The site on this glutaredoxin family protein from Eubacteriales posed a mixed chemical problem. Helical methionines lay among lysines and an arginine, beside a glycine-rich loop with exposed backbone, so an antibody Fv had to cover greasy surface while accommodating charged and polar groups. All binding outcomes and structures described here came from computer prediction, not from experiment.

Target sequence: MKDITVYTSTTCSFCHMVKDYLDSKGLKYTEKNIAEDKEARMEMMKMGFTGVPVVIIGDEKILGYDKAKIDAALED

Starting Fv: VH: QVQLQESGAELVRPGASVKLSCKASGYDIADHFINWVKQRPGQGLEWIGNILSLLDLTNYNQKFKDKATLTVDKSSNTAYIQLSSPTSEDSAVYYCTREDNFRYYWGQGTTLTVSA VL: DIQLTQSPALMSASPGEKVTMTCSASSSVQPMYWYQQKPRSSPKPWIYLASNLESGVPARFSGSGSGTSYSLTISSMEAEDAATYYCQQGKGLLRTFGGGTKLELK

Backbone model:
Amino acid sequence: MKDITVYTSTTCSFCHMVKDYLDSKGLKYTEKNIAEDKEARMEMMKMGFTGVPVVIIGDEKILGYDKAKIDAALED
Amino acid sequence: QVQLQESGAELVRPGASVKLSCKASGYDIADHFINWVKQRPGQGLEWIGNILSLLDLTNYNQKFKDKATLTVDKSSNTAYIQLSSPTSEDSAVYYCTREDNFRYYWGQGTTLTVSA
Amino acid sequence: DIQLTQSPALMSASPGEKVTMTCSASSSVQPMYWYQQKPRSSPKPWIYLASNLESGVPARFSGSGSGTSYSLTISSMEAEDAATYYCQQGKGLLRTFGGGTKLELK
Repeated sequence: MKDITVYTSTTCSFCHMVKDYLDSKGLKYTEKNIAEDKEARMEMMKMGFTGVPVVIIGDEKILGYDKAKIDAALED
Repeated sequence: QVQLQESGAELVRPGASVKLSCKASGYDIADHFINWVKQRPGQGLEWIGNILSLLDLTNYNQKFKDKATLTVDKSSNTAYIQLSSPTSEDSAVYYCTREDNFRYYWGQGTTLTVSA
Repeated sequence: DIQLTQSPALMSASPGEKVTMTCSASSSVQPMYWYQQKPRSSPKPWIYLASNLESGVPARFSGSGSGTSYSLTISSMEAEDAATYYCQQGKGLLRTFGGGTKLELK
């Protein structure tokens, strides 16, 4: 099972959609809320990402709520 | 509403160092990537570089790394671009932009004219 | 460094025509952005994350693409759409602008 990390913020509707989708598939993930966790925000920005959600599945980095890319990254 | 205020138009002699400013209001400039963009009259947009003061990151387009120096002064909440040894090729409008949540916010632009 | 090639460099369209312009990247990129610029004006953010319209952008505009190939489409040309359009990539820490597509009213 691939490791899944989701960068989120508190008032991010697309972040809720990502989490709901992953929950619907019974998948476990690490949530890093950049509004509450300064270190998480610095990690995200060091990668060059300037917004949320960012979904990391294994080596794949997915920007925004992109169901097709999430599904593709989960297949293997 | 303008959240990046650029300095006014500048007329300089060739070789006279010039420093253009981009002042942020309503947020801490150090927390955001600030980009600089050049546009010569009648020409396209060229990315010069960006700076993220929070992480001491400064990145340059290879074309501009010996021309431009990007800095941030946190106490005045202002980003700067310094152009070394200006020539007529440096005459252009210079924009600063802020990155926030996958979006770009642009200053109004500063016209730099390098006279003969 | 990633290079963006916009095609065509210049095009014209009559009112009501469908307009499509492209932005090709030398390697895979995300995100992709589009800007509209009219003479003597600053560039305006137009489309972000390849397909999301900025506030105030008419619904006749759309963006699509991924990887190395992106496009901007106007479903029905209007006179106010005459402008130069630039694409811009935001992968990693570096940014790149395309050379622009100038769209003229025929």

Binder residues are marked HC (heavy chain) or LC (light chain), and unmarked residues belong to the target. Numbering runs sequentially along each chain and follows no antibody scheme. Each mutant carried two substitutions and was compared with the parent sequence, the best design up to that point, so no outcome could be assigned to one substitution alone.

The first mutant combined HC L52Y with HC F102V. In CDR-H2, HC L52 had rested on M45, while HC F102 in CDR-H3 had covered G51, V52 and L63 and hydrogen-bonded to T50 through its backbone. The mutant was predicted to bind worse. The pose shifted, the tyrosine hydrogen-bonded to R41, and the valine touched F14 and L63, while HC L55 left M42 and K46. Valine may have been too small to hold the ring's place.

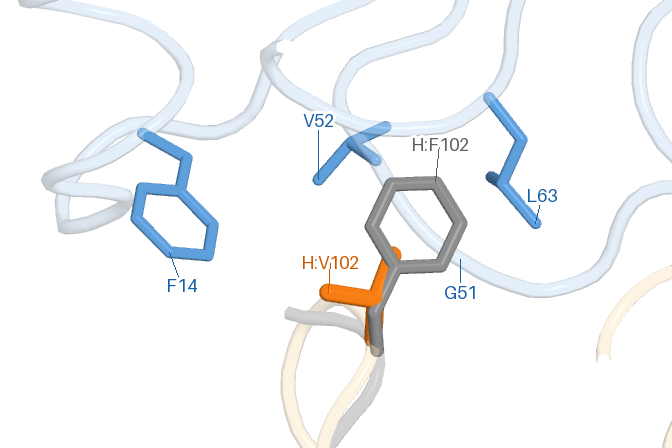
HC F102V near F14, G51, V52 and L63, with the old binder overlaid on the new pose, the old side chain gray, the new one orange and target residues blue. In every panel, a dashed line is a polar contact in that particular model; the text follows the consensus of the predictions, so the two can differ.

HC D31E in CDR-H1 came with LC R95Q in CDR-L3. The aspartate had formed a salt bridge and a backbone hydrogen bond with R41, and the arginine had only grazed G48. Predicted affinity decreased sharply. No reliable pose emerged, leaving the cause open, although keeping the negative charge had not been enough to preserve the complex.

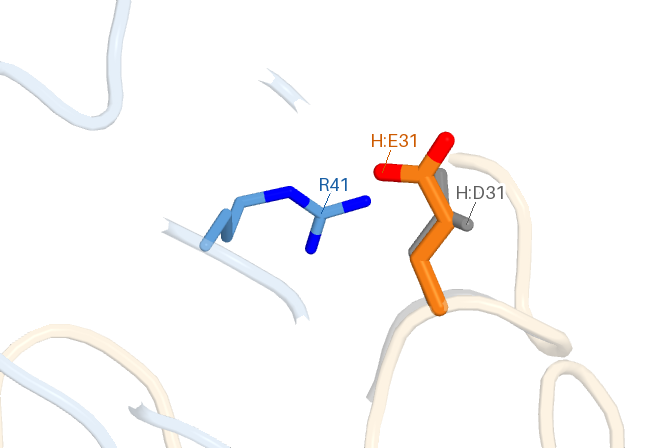
HC D31E beside R41, overlaid on the parent's pose.

HC N101S was paired with LC G92W. HC N101 had shared a backbone-to-backbone hydrogen bond with T50, and LC G92 had lightly touched M47 and G48. Computed binding went down. In a shifted pose, the tryptophan lay across M45, G48, F49 and T50, while the serine met F14 and lacked the T50 bond. The added bulk may have pushed the Fv out of register.

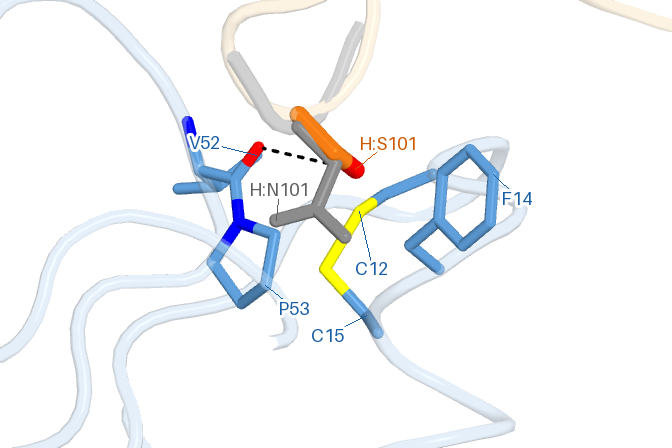
HC N101S near C12, F14, C15, V52 and P53, with the old binder overlaid on the new pose.

HC F102L replaced the ring over G51, V52 and L63, and LC L93A trimmed a leucine that skimmed M45, K46 and G48. The pair was predicted to diminish binding greatly. The complex could not be placed with confidence. As with valine, an aliphatic side chain may have been a poor stand-in for a flat ring against the loop.

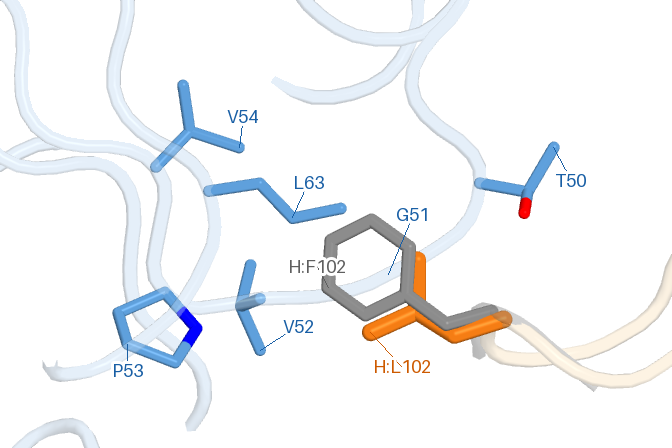
HC F102L with T50, G51, V52, P53, V54 and L63.

HC F33V and HC L55T altered two nonpolar contacts, the phenylalanine's with M45 and T50 and the leucine's with M42, M45 and K46. This mutant came out far behind in the prediction. It had no dependable pose. Removing a ring and adding a hydroxyl plausibly left the methionines poorly covered.

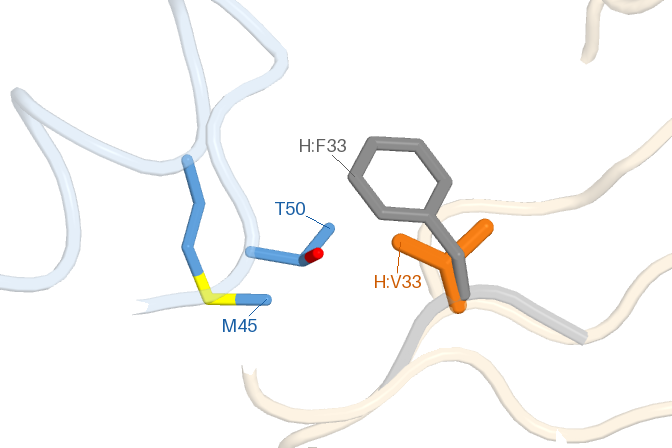
HC F33V beside M45 and T50, overlaid on the parent's pose.

HC L55V shortened that same leucine on M42, M45 and K46, while HC F102Y added a hydroxyl to the ring over G51, V52 and L63. Predicted affinity increased, and both substitutions entered the parent sequence. The valine still met M42 and K46, and HC L54 now reached M42. The tyrosine lay against F49, T50, G51 and L63, kept the backbone bond to T50, and added hydrogen bonds to the backbone of T50 and G51. A ring that also satisfied the loop's polar groups probably helped, despite the loss of the HC E99 contact with T50 and the LC Q30 bond to K61.

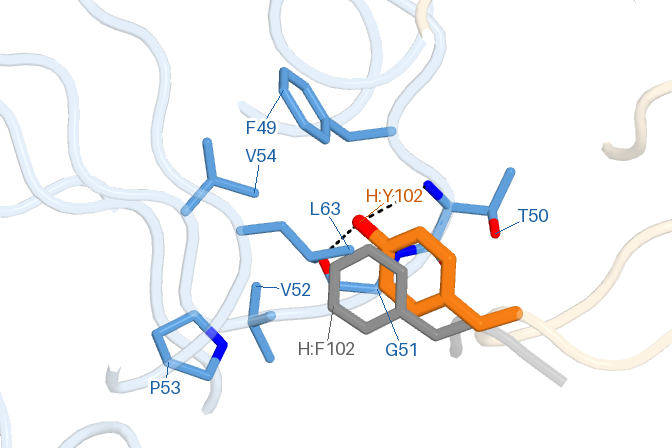
HC F102Y with F49, T50, G51, V52, P53, V54 and L63.

HC D31N and LC L93I were then made on the new parent sequence, where the aspartate held R41 by a backbone hydrogen bond and the leucine brushed M45 through G48. Computed binding went down steeply. The asparagine kept that bond, and the isoleucine only grazed T50. Losing a negative charge near a basic helix may have mattered, but the contacts did not explain so large a drop.

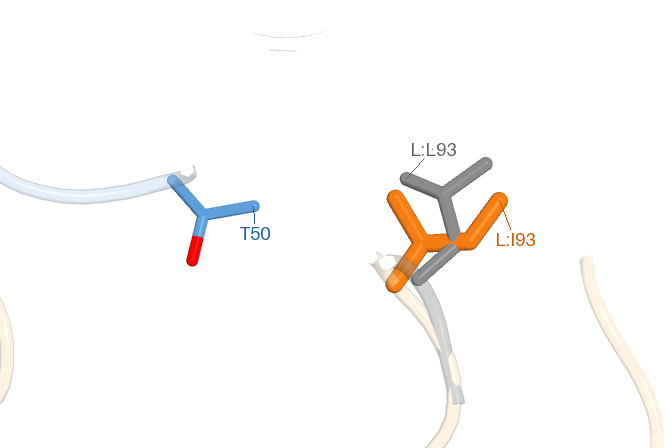
LC L93I near T50, with the old binder overlaid on the new pose.

In the mutant with HC F33M and HC N101K, the original phenylalanine had touched M45, G48 and T50, and the asparagine had bonded to the T50 backbone. It was predicted to bind much worse. The lysine preserved the backbone bond, but the methionine made no stable contact. New contacts from HC L57 to K46 and HC E99 to T50 apparently could not make up for the missing ring or the added charge.

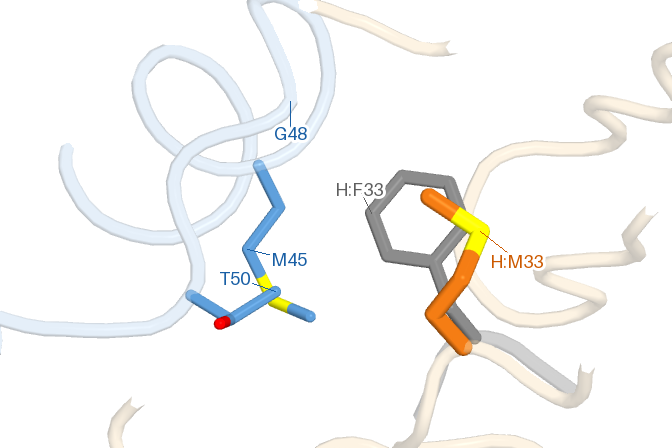
HC F33M with M45, G48 and T50.

HC L52M and HC L54Y changed the leucines resting on M45 and M42, respectively. The prediction put this mutant behind the parent sequence. The methionine reached both M42 and M45, the tyrosine lay on K38 and M42 and hydrogen-bonded to E39, and HC D31 gained a salt bridge with K38. However, HC F33 lost G48 and T50, suggesting that the gains on the helix came at the loop's expense.

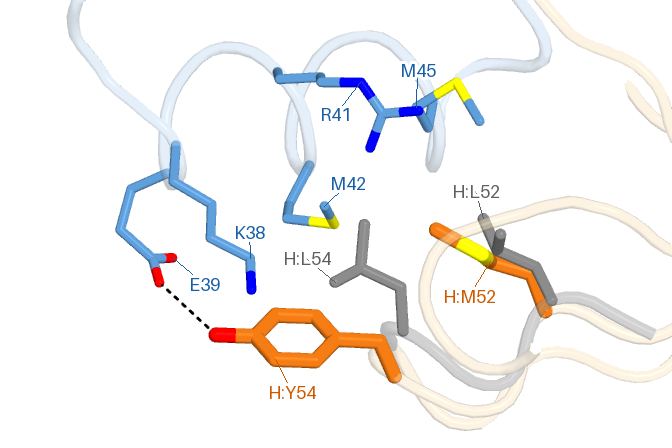
HC L54Y and HC L52M with K38, E39, R41, M42 and M45.

LC G92D and LC R95H both fell in CDR-L3, where the glycine lightly touched M47 and G48 and the arginine grazed G48. Together they were predicted to diminish binding severely. No trustworthy pose was obtained. Since tryptophan had also accompanied a predicted loss at LC 92, that position may have needed glycine's small size or flexibility.

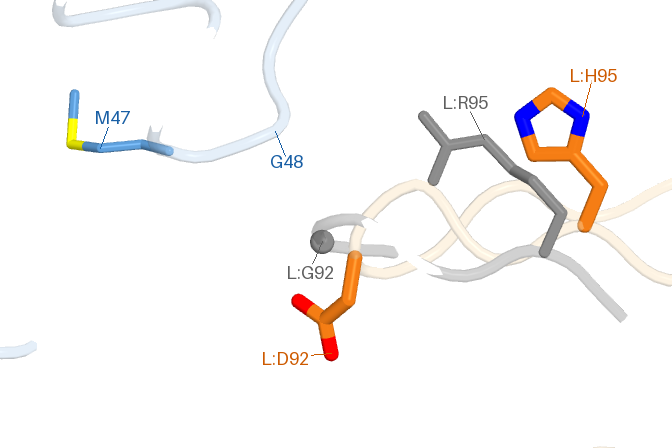
LC G92D and LC R95H with M47 and G48.

HC F33W enlarged the ring on M45, G48 and T50, and LC L49G removed a CDR-L2 side chain that just reached L63. Predicted affinity decreased. The tryptophan hydrogen-bonded to the M45 backbone but lost the phenylalanine's packing, and the glycine held no lasting contact. The larger ring probably fitted less well between helix and loop.

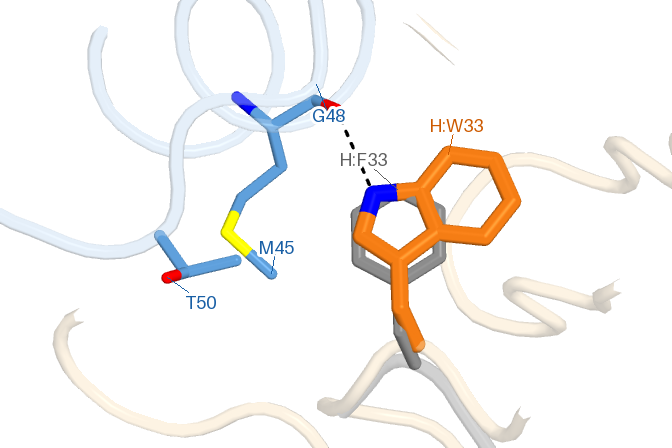
HC F33W with M45, G48 and T50.

HC D100Y was combined with LC L93I, at residues that made only glancing contact with T50 and with M45 through G48, respectively. The result was predicted to bind worse. Both replacements stayed marginal, and HC F33 lost T50. The added ring seemed to gain nothing while the pair disturbed an existing contact.

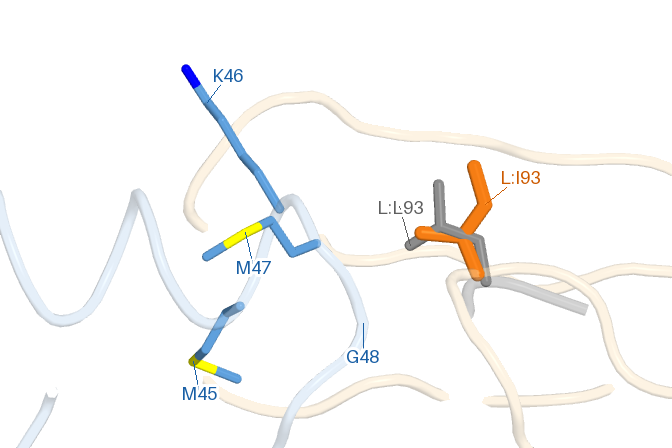
LC L93I with M45, K46, M47 and G48.

HC D31Y replaced the aspartate bonded to R41, and LC P31M replaced a CDR-L1 proline resting on L63. Computed binding went down. The tyrosine only brushed R41 and M45, while the methionine stayed on L63. LC Q30 traded L63 and its K69 hydrogen bond for contact with F49, and LC R95 bonded to the G48 backbone. The lost bonds at both edges of the site probably outweighed these gains.

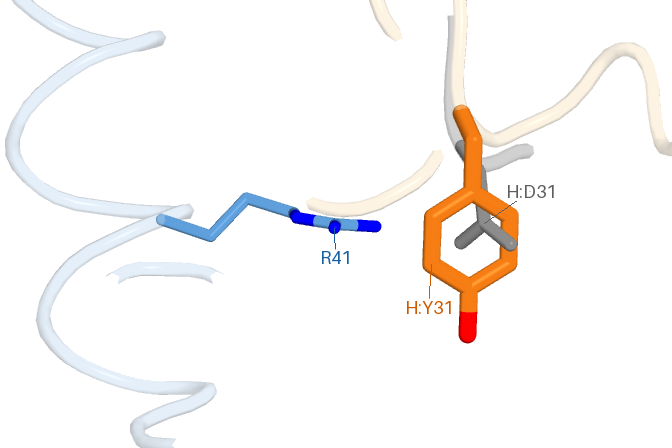
HC D31Y beside R41.

HC H32Y changed a histidine with no consistent target contact, and HC L54G removed the side chain lying on M42. The pair was predicted to boost binding and was carried forward. The tyrosine lightly touched R41 and M45, and the glycine made no steady contact. HC L52 picked up M42 and HC D31 formed a salt bridge with K38, while HC F33 lost G48 but kept T50, and HC Y102 lost F49. Less bulk in CDR-H2 may have let neighboring residues settle against the helix.

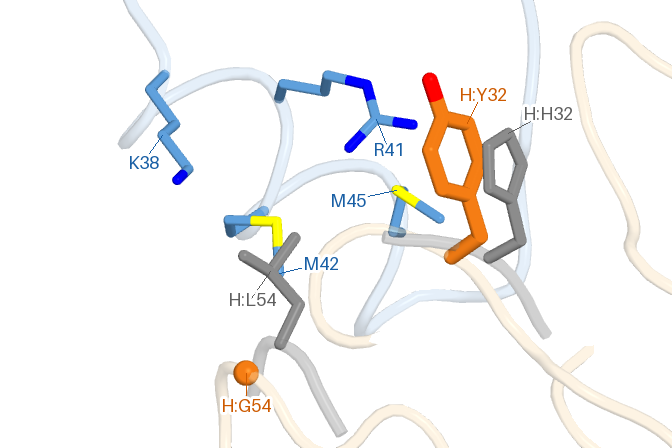
HC L54G and HC H32Y with K38, R41, M42 and M45.

On this parent sequence, HC F33D put a charge in place of the ring on M45 and T50, and LC L93Q made polar the leucine skimming M45 through G48. Predicted affinity decreased drastically. The pose was too uncertain to read, but a carboxylate against methionine would be expected to shed water with little in return.

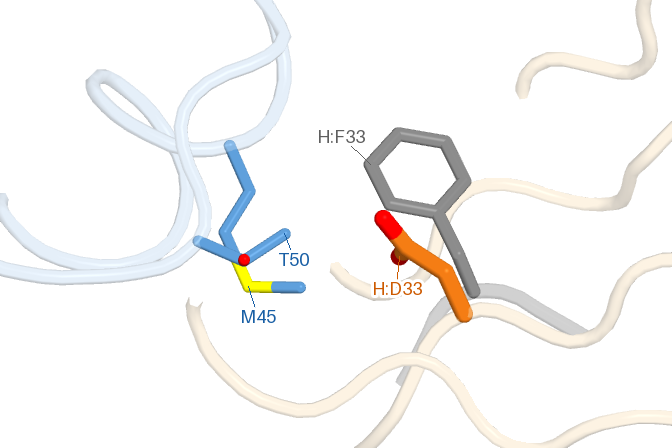
HC F33D beside M45 and T50, overlaid on the parent's pose.

HC L52E was joined by LC Q30P. The leucine had covered M42 and M45, and the glutamine had lain on L63 and hydrogen-bonded to K69. This mutant finished well behind in the prediction. It gave no credible pose. Glutamate probably suited the methionines poorly despite the nearby lysines, and proline could not replace the glutamine's hydrogen bond.

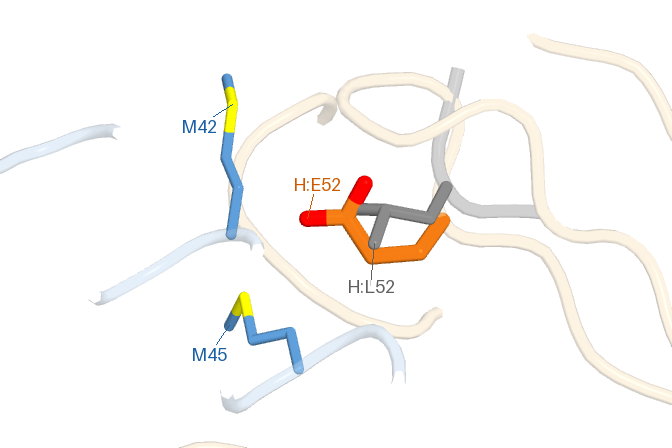
HC L52E with M42 and M45.

The best design overall carried HC H32Y, L54G, L55V and F102Y with an unchanged LC. It was predicted to bind far better than the starting Fv, and its modelled interface was moderately confident.

Final Fv: VH: QVQLQESGAELVRPGASVKLSCKASGYDIADYFINWVKQRPGQGLEWIGNILSGVDLTNYNQKFKDKATLTVDKSSNTAYIQLSSPTSEDSAVYYCTREDNYRYYWGQGTTLTVSA VL: DIQLTQSPALMSASPGEKVTMTCSASSSVQPMYWYQQKPRSSPKPWIYLASNLESGVPARFSGSGSGTSYSLTISSMEAEDAATYYCQQGKGLLRTFGGGTKLELK

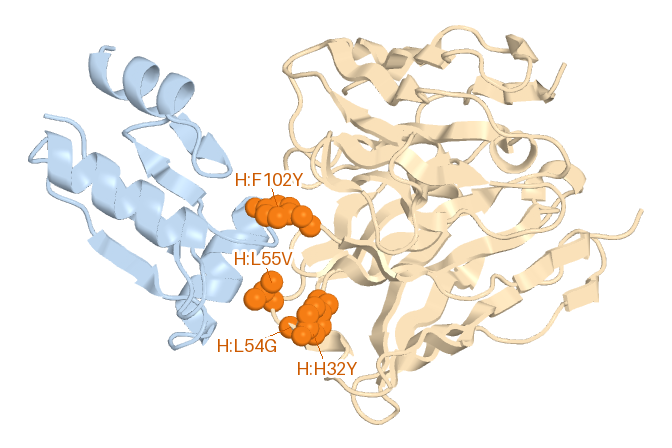
The whole final complex, with the target pale blue, the binder pale orange and side chains that differ from the start as orange spheres.

For this target, the predictions favored nonpolar cover for the helical methionines: phenylalanine at HC 33 on M45 and T50, leucine at HC 52 on M42 and M45, and valine at HC 55 on M42 and K46, with glycine at HC 54 and tyrosine at HC 32 alongside. At the loop, they favored tyrosine at HC 102, packing on G51 and L63 and bonding to the backbone, with HC N101 bonded to T50 and HC E99 resting against it. The edges were held by HC D31, facing K38 and R41, and by LC Q30 and LC P31 on L63, the glutamine also bonding to K69.

Although every comparison involved paired substitutions, the predictions argued against polar or charged side chains on the methionines, aliphatic residues at HC 102, and replacing HC F33 or HC D31. Changes at LC 92, 93 and 95 also appeared only in mutants predicted to bind worse, despite their light contacts. Extra contacts were not favored when they came with a shifted pose or a weaker hold on T50.